The target is a cupin from Alphaproteobacteria, a member of a protein family built around a small β-barrel. Its binding site combines a helix, several loops and a strand that runs into a proline-rich tail.

Target sequence: MIGDCIMTSPTAPARSGVKVAAETDRFDQPFEFLDAWFNVTLSGKDTGGAACSVDTNRRMRGGPPTHVHPDQDEWFFVREGAFDIRIGDEVFHLLPGDSLLAPMGVPHAFANTTETGRMLVTFFPAGAMEDFFHVAAAMTAPTPAALAKVFADHGMRVVGPPLPV

The starting design is a helical minibinder of 82 residues: MPGTRRGRRRRRRRKKRRIRELLLNVEIGLLWAEVAIIQNKESAEKDPDKLAEVVRKTADHLENMAEKLREALRLHRELLRE

The two are predicted to dock like this:
Amino acid sequence: MIGDCIMTSPTAPARSGVKVAAETDRFDQPFEFLDAWFNVTLSGKDTGGAACSVDTNRRMRGGPPTHVHPDQDEWFFVREGAFDIRIGDEVFHLLPGDSLLAPMGVPHAFANTTETGRMLVTFFPAGAMEDFFHVAAAMTAPTPAALAKVFADHGMRVVGPPLPV
Amino acid sequence: MPGTRRGRRRRRRRKKRRIRELLLNVEIGLLWAEVAIIQNKESAEKDPDKLAEVVRKTADHLENMAEKLREALRLHRELLRE
């Protein structure tokens, strides 16, 4: 055992339940990115990178651009309002309680069709999504080139515009 | 009551709010259109079918942005007449 004496890992601590109260962020760091507000409801830090989830609060009609996650599945669960979600070339109409899987490698976008909306968005694995949200939310008056780089740096590519609403 | 002073002020506030929403939708929407072009324009030679889809969807999106601007203009004209 030399500089690599970490070859033997200690027994991992027993995992505990992690509660995130309604309307709160796992780390008390809610964030806003462009036209939406977000809370982290499940952190990759608590799941060993297996998943993370955000609760998005849509305060006007709209949504993110059409984008692809080559190595992450994405799961949607509508809490309030109505959403259109496009997966590839198919558009799904979701009401509260509906859920939908966007498989990795398939372009997708979502938009609330009601004036406001609430939706959980979960990523499997967590990847760099939490870092992406923090970096993106910290940008002041981001340029298109800067946003393009942030998407690419966090394992995503923008391939089209937001859904029309 | 519609047609009262209070009712007219509420309708004007909603129109002003809608105009702001439409303009913000356009500002953000134009930002995303440019991001999509930036990320895909240099891959055109490697994946021409993908580029064609990005271009087509971006054109449709720009048409939608133009419609939002026309709606904002219509609402603005209504406010001027009230």
């Amino acid at each position: 055992m030399i500089g690599d004496c970490i070859m033997t890992s200690p027994t991992a601590p027993a995992r505990s339940g992690v509660k995130v109260a309604a309307e709160t962020d796992r780390f008390d760091q809610p964030f806003e990115f462009l036209d939406a507000w977000f809370n982290v409801t499940l952190s990759g830090k608590d799941t060993g990178g297996a998943a993370c989830s955000v609760d998005t609060n849509r305060r006007m009609r709209g949504g993110p651009p059409t984008h692809v996650h080559p190595d992450q599945d994405e799961w949607f669960f509508v809490r309030e309002g109505a959403f259109d979600i496009r997966i590839g070339d198919e558009v799904f109409h979701l009401l509260p309680g509906d859920s939908l899987l966007a498989p990795m490698g398939v372009p997708h976008a979502f938009a609330n069709t009601t004036e406001t909306g609430r939706m959980l968005v979960t990523f499997f694995p967590a990847g760099a999504m939490e870092d992406f949200f923090h970096v993106a939310a910290a940008m002041t008056a981001p340029t298109p080139a800067a946003l393009a780089k942030v998407f690419a740096d966090h394992g995503m590519r923008v391939v089209g515009p937001p859904l029309p609403v | 009551m519609p047609g009262t002073r209070r009712g007219r002020r509420r309708r004007r506030r909603r129109k002003k709010r809608r105009i702001r929403e439409l303009l913000l939708n356009v500002e953000i929407g134009l930002l995303w259109a440019e991001v999509a072009i930036i990320q895909n324009k240099e891959s055109a030679e490697k994946d021409p079918d993908k580029l064609a889809e990005v271009v087509r969807k971006t054109a449709d999106h720009l048409e939608n942005m133009a419609e939002k601007l026309r709606e904002a203009l219509r609402l603005h004209r209504e406010l001027l007449r009230e």

Every structure and binding effect we discuss is inferred by computation, and none has been measured.

The binder's first helix runs from target Met60 and Arg61, past Leu34, to the target helix around Leu147 and the strand at Val158. Its second helix follows the target's tail, Pro161 to Val165. Mutations are always in the binder, and each mutant is made from the best design so far.

## E21H and Q39L

If we make E21H and Q39L, do we lose affinity? No, predicted affinity is kept. Binder His21 still rests on target Met60 but gives up the glutamate's salt bridge and hydrogen bond to Arg61. Binder Leu39 packs against target Ala148 and Val158 without the glutamine's hydrogen bonds to their backbones. These polar links seem dispensable, but with no gain we keep the starting design.

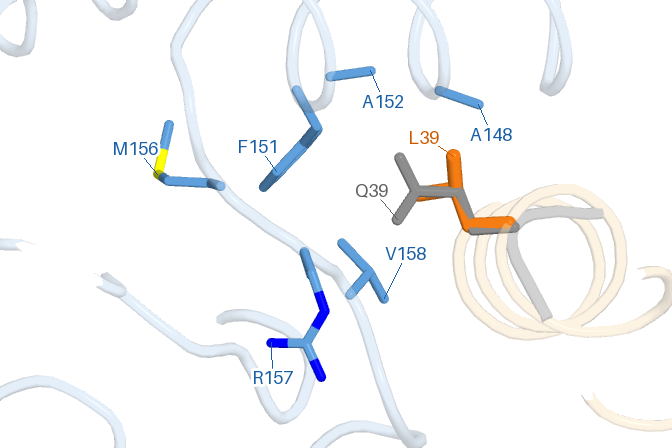
Q39L is shown with the old side chain in gray, the new one in orange, and target residues including Ala148, Arg157 and Val158 in blue. These views use one predicted model apiece and draw its polar contacts as dashes; the description keeps to bonds found in a majority of the models.

## N25I and L31W

Would the N25I, L31W mutant bind more weakly than the best design so far, or more strongly? Far more weakly, the prediction says. Binder Ile25 cannot make the asparagine's hydrogen bond to the backbone of target Arg61. Binder Trp31 keeps target Pro144 and Leu147, but both it and binder Ile28 lose target Leu34. Either mutation could be responsible, and neither is kept.

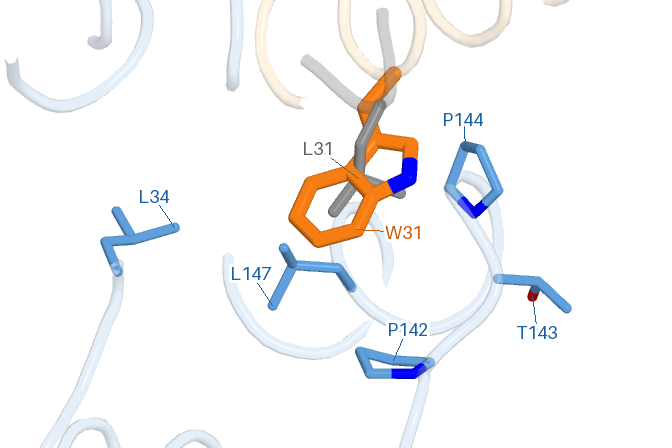
L31W is shown with target Leu34, Pro144 and Leu147.

## R18Q and N25H

How do R18Q and N25H alter the way the binder recognises the target? Predicted recognition is essentially unchanged. R18Q removes a positive charge near target Arg61, while binder His25 preserves the hydrogen bond to that residue's backbone and adds packing against target Met60 and Val165. Both look helpful, so the contacts do not explain the tie. We keep neither.

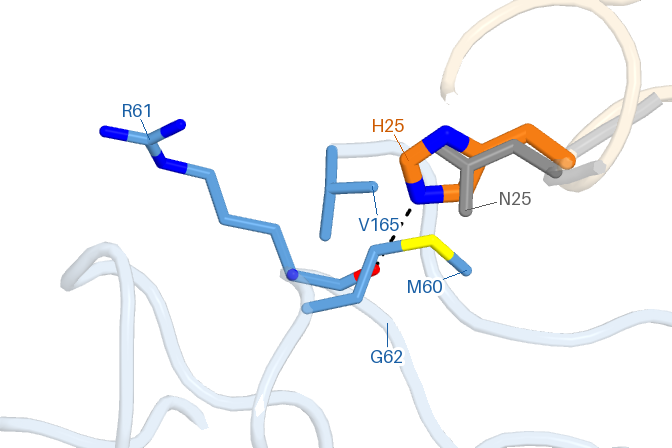
N25H is shown with target Met60, Arg61 and Val165.

## L24V and W32M

Do we lose affinity with L24V and W32M? No, computed affinity holds, though the mutant is not adopted. Binder Val24 keeps target Met60 and adds Asp35. Binder Met32 retains target Pro65, Leu147 and Phe151, but lacks the tryptophan's reach to Phe33, Leu34 and Pro162. A flexible hydrophobic chain may fill enough of this pocket, or gains elsewhere may compensate.

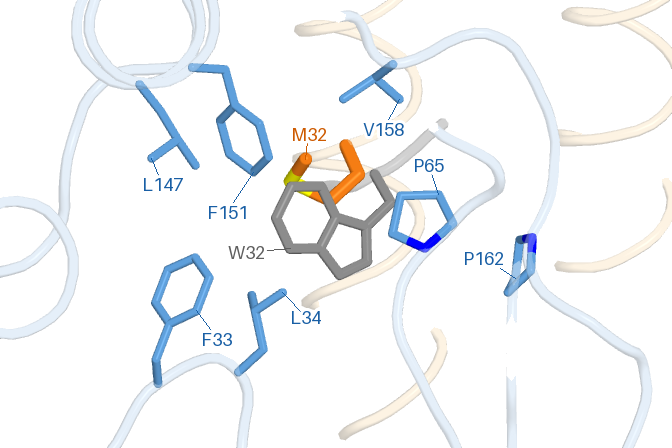
W32M is shown among target Phe33, Leu34, Pro65, Leu147 and Phe151.

## E21K and Q39L

Would E21K with Q39L bind more weakly or more strongly? Probably neither; the predictions are roughly equal. Binder Lys21 only grazes the target, without the salt bridge to target Arg61, and binder Leu39 again sits against target Ala148 and Val158. Even charge reversal is tolerated in this pair, suggesting that the salt bridge contributes little. The starting design stays.

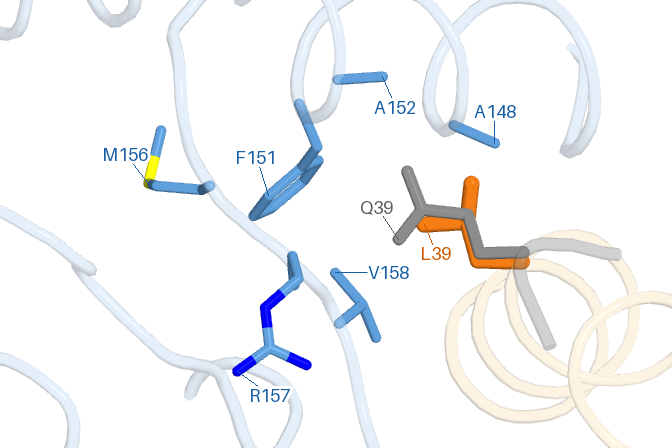
Q39L is shown with target Ala148, Phe151 and Val158.

## E21S and K57E

What do E21S and K57E do to recognition? In the model, very little. Binder Ser21 loses the links to target Arg61, while binder Glu57 turns a like-charge encounter with target Arg86 into a salt bridge and still touches Pro161. The effects may cancel, or both may be small. Neither mutation goes forward.

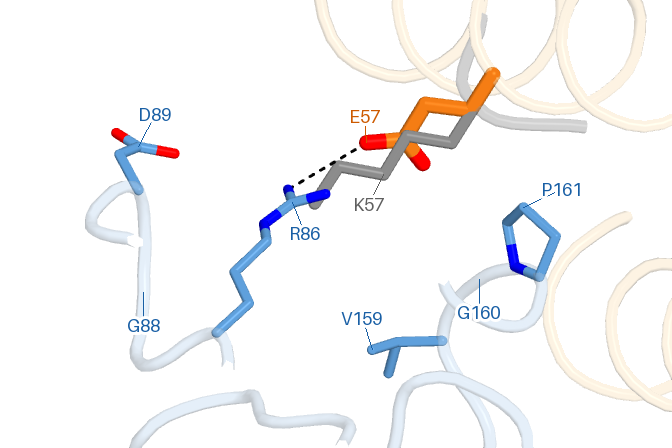
K57E is shown with target Arg86, Asp89 and Pro161.

## V35Y and K50Y

If we make V35Y and K50Y, does affinity fall? Yes, predicted affinity falls sharply, and we discard the pair. The mutant cannot be placed reliably on the target, so we have only the old contacts to reason from. Binder Val35 sat among target Pro144, Leu147, Ala148 and Val158, where a tyrosine ring plausibly has no room. Binder Lys50 merely lay near target Arg157, though its replacement may also matter.

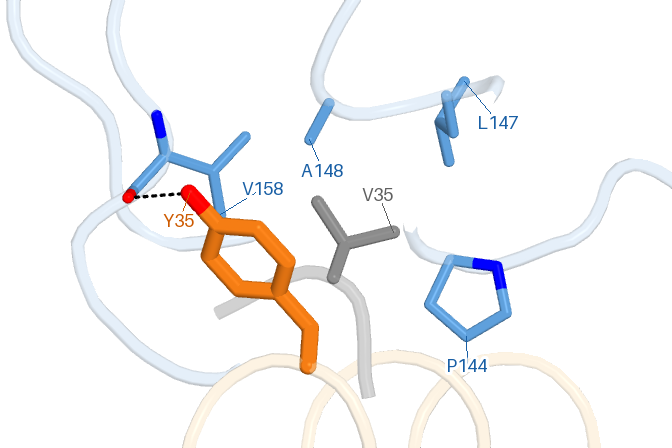
V35Y is shown with target Pro144, Leu147, Ala148 and Val158.

## A36R and I38A

Should we expect weaker or stronger binding from A36R with I38A? Much weaker, by prediction, and no dependable binding position emerges. Binder Ala36 lay against target Gly160, where a long, charged arginine may be hard to fit. Shortening binder Ile38 would also remove packing against target Pro144, Ala145 and Ala148. We cannot separate these explanations, and both mutations are dropped.

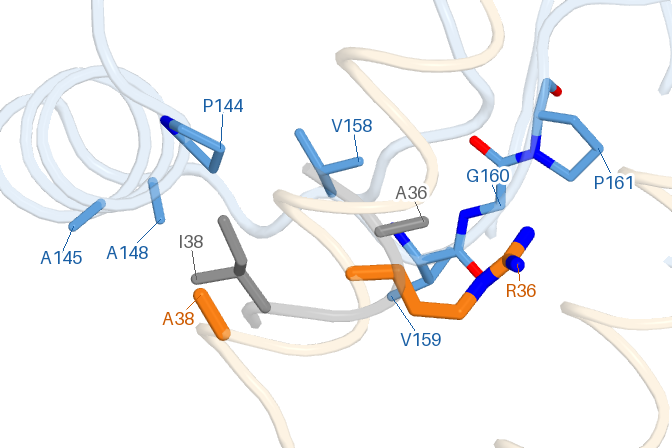
A36R and I38A are shown with target Pro144, Ala145, Ala148 and Gly160.

## A36E and T58D

How does recognition respond to A36E and T58D? It is predicted to stay about the same, so we keep neither. Binder Glu36 extends beyond target Gly160 to Val158 and Val159, while binder Asn40 loses its hydrogen bond to that strand's backbone. T58D removes only a glancing touch on target Pro161. Binder position 36 can apparently accept something larger than alanine, so size alone would not explain trouble with arginine.

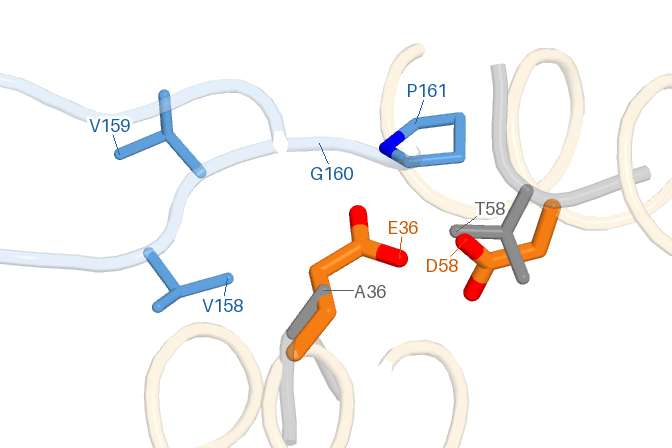
A36E and T58D are shown beside target Val158 through Pro161.

## W32Y and I38F

Do W32Y and I38F cost us affinity? Yes, modelled affinity falls, and the pair is set aside. Binder Tyr32 gains target Pro64 but loses the aromatic Phe33 and Phe151. Binder Phe38 loses target Pro144, and binder Leu31 slips off target Leu34. Poorer hydrophobic fit is a reasonable inference, though we cannot assign it to one mutation.

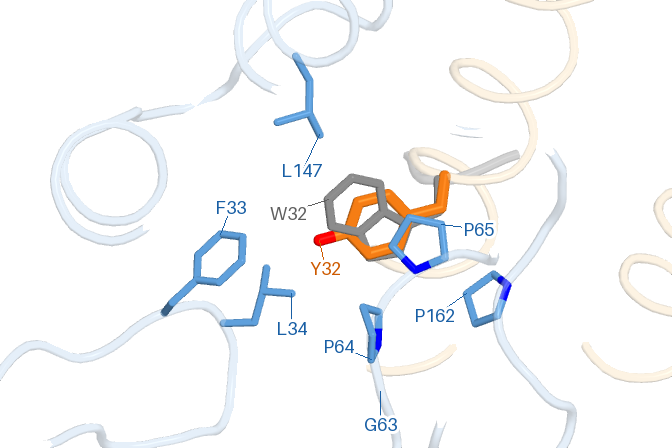
W32Y is shown among target Phe33, Leu34, Pro64, Pro65 and Leu147.

## I28V and L31F

Would the I28V, L31F mutant be weaker or stronger? It is expected to be far weaker, and is not kept. The shorter binder Val28 no longer holds target Leu34 and Asp35. Binder Phe31 exchanges target Leu34 for Thr143, and binder Asn25 loses its hydrogen bond. As in the L31W mutant, a ring at binder position 31 accompanies lost packing on target Leu34, hinting that this patch matters.

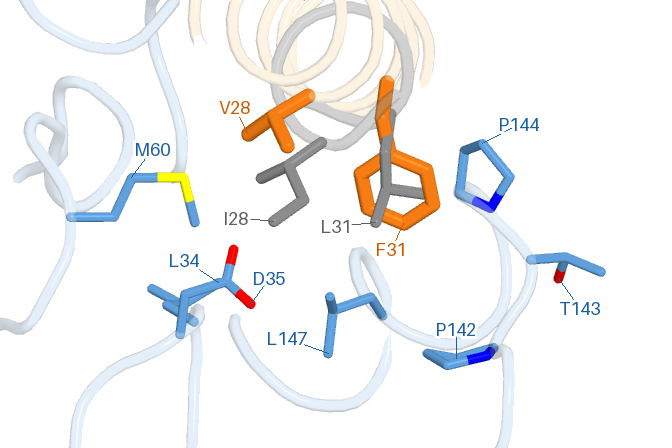
L31F and I28V are shown with target Leu34, Asp35, Thr143 and Leu147.

## H61F and E67R

How do H61F and E67R change recognition? Predicted recognition improves. Binder Phe61 keeps the histidine's contacts with target Pro161 and Pro162 and also reaches Pro164. Proline rings pack well against aromatic faces, making H61F the likelier cause, especially as binder residue 67 has no lasting target contact before or after. Neither is tested alone, and both enter the best design so far.

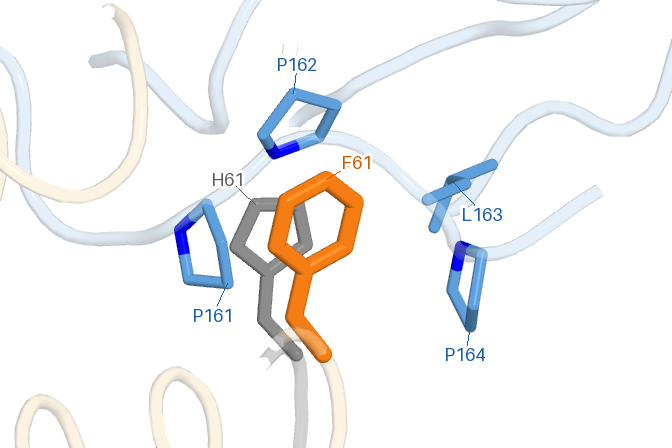
H61F is shown beside target Pro161, Pro162, Leu163 and Pro164.

## Q39M and N64H

If we now make Q39M and N64H, do we lose affinity? No, we are predicted to gain it. Binder Met39 gives up hydrogen bonds to the target backbone, stays against target Ala148 and Val158, and adds Phe151 and Ala152. Binder His64 keeps target Pro164 and adds a hydrogen bond to the backbone of Val165. Either gain may outweigh the hydrogen bonds also lost from binder Glu21 and Asn40. Both mutations go forward.

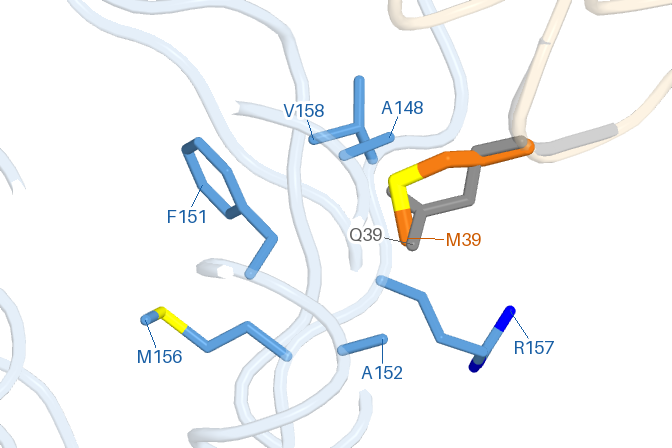
Q39M is shown with target Ala148, Phe151, Ala152 and Val158.

## E21D and F61M

Would E21D with F61M bind more weakly than this updated design, or more strongly? More weakly, according to the prediction. Binder Asp21 only brushes target Met60, where glutamate packed. Binder Phe61 by now spans target Pro161 through Pro164, whereas methionine misses Pro162 and Leu163. Given the earlier tolerance at binder position 21, the missing ring is the likelier cause. We keep neither.

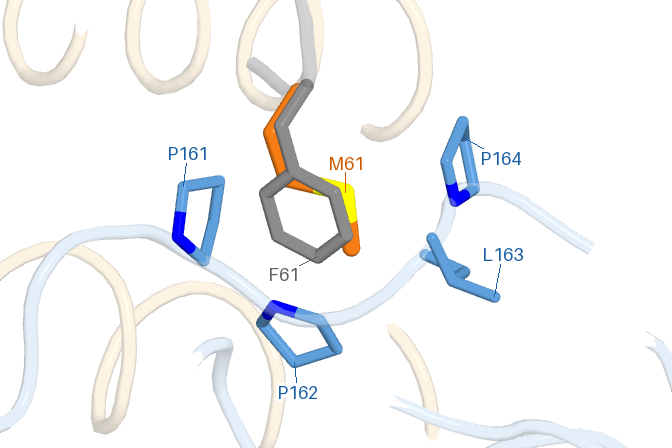
F61M is shown beside target Pro161 through Pro164.

## E34R and F61A

How do E34R and F61A affect recognition? It worsens in the model, so both are dropped. Binder Arg34 touches target Pro144 just as glutamate did, but binder Ala61 reaches only target Pro161. Renewed links between binder Glu21 and target Arg61 do not rescue the mutant. Again the evidence points toward lost packing along the tail.

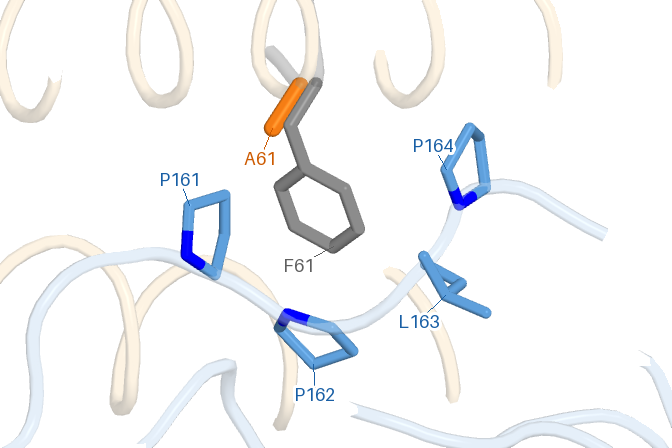
F61A is shown with target Pro161, Pro162 and Pro164.

## R17M and L31M

Do we give up affinity with R17M and L31M? No, predicted affinity is about level, and the best design so far stands. Binder residue 17 makes no stable target contact in either form. Binder Met31 retains target Leu34, Pro144 and Leu147, although binder Val35 loses target Leu147. A flexible chain seems able to stand in for leucine here.

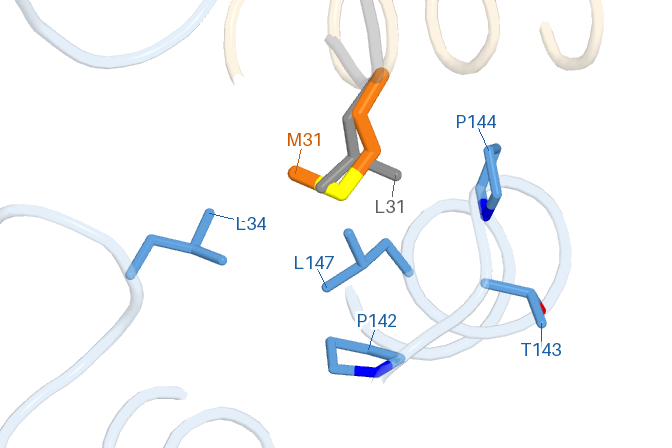
L31M is shown with target Leu34, Pro144 and Leu147.

## I28F and F61K

Would I28F with F61K bind more weakly or more strongly? Far more weakly, the computation suggests, and its placement is too uncertain to read new contacts. Phenylalanine may crowd target Leu34 and Asp35, where binder Ile28 fitted, while lysine puts a charge in place of the ring that lay on the target's prolines. Either could do harm, and neither is kept.

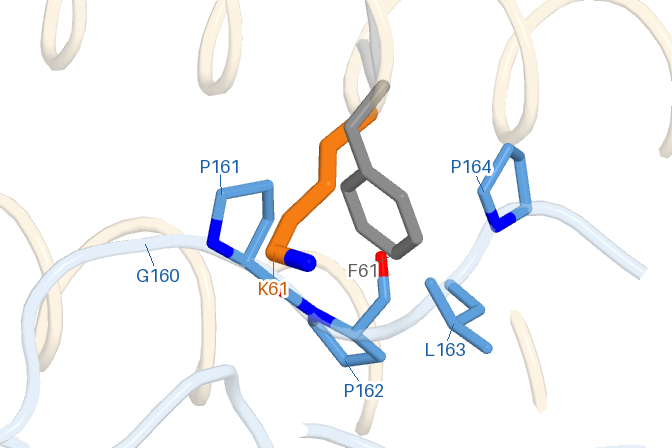
F61K, with the mutant laid onto the earlier design's pose, is shown beside target Gly160 through Pro164.

## What this target wants

The best design overall carries Q39M, H61F, N64H and E67R, and is predicted to bind far better than the start: MPGTRRGRRRRRRRKKRRIRELLLNVEIGLLWAEVAIIMNKESAEKDPDKLAEVVRKTADFLEHMARKLREALRLHRELLRE

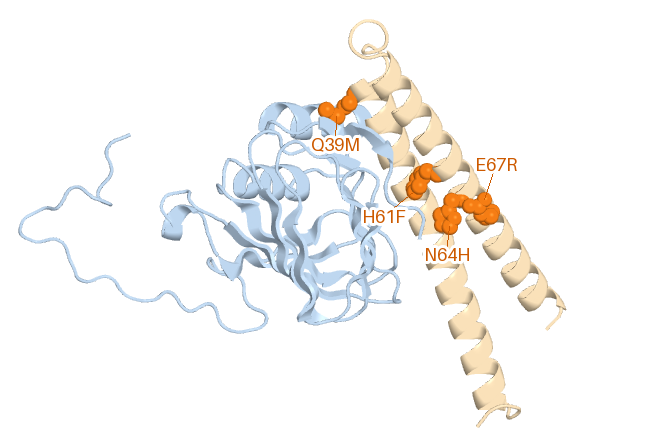
The whole final complex is shown with the target in pale blue, the binder in pale orange, and the side chains changed by Q39M, H61F, N64H and E67R as orange spheres.

The predictions favor a closely fitted hydrophobic face on the binder's first helix. That means isoleucine at 28 and leucine or methionine at 31 to cover target Leu34, with a compact valine at 35 and isoleucine at 38 against the target helix. Binder position 32 suits tryptophan, or perhaps methionine, reaching target Phe151, which methionine at binder position 39 also touches. Asparagine or histidine at binder position 25 preserves the hydrogen bond to the backbone of target Arg61.

On the second helix, they favor phenylalanine at 61 along the target's prolines, with histidine at 64 bonding to the tail's backbone. Changing charges at binder positions 17, 18, 21 and 57 brings no predicted gain in the pairs tried.

The predictions argue against aromatic rings at binder positions 28, 31 and 35, tyrosine at 32, arginine at 36, alanine or phenylalanine at 38, and loss of the ring at 61. Because the mutations come in pairs, each of these preferences remains an inference, but together they favor well-fitted nonpolar packing over extra salt bridges.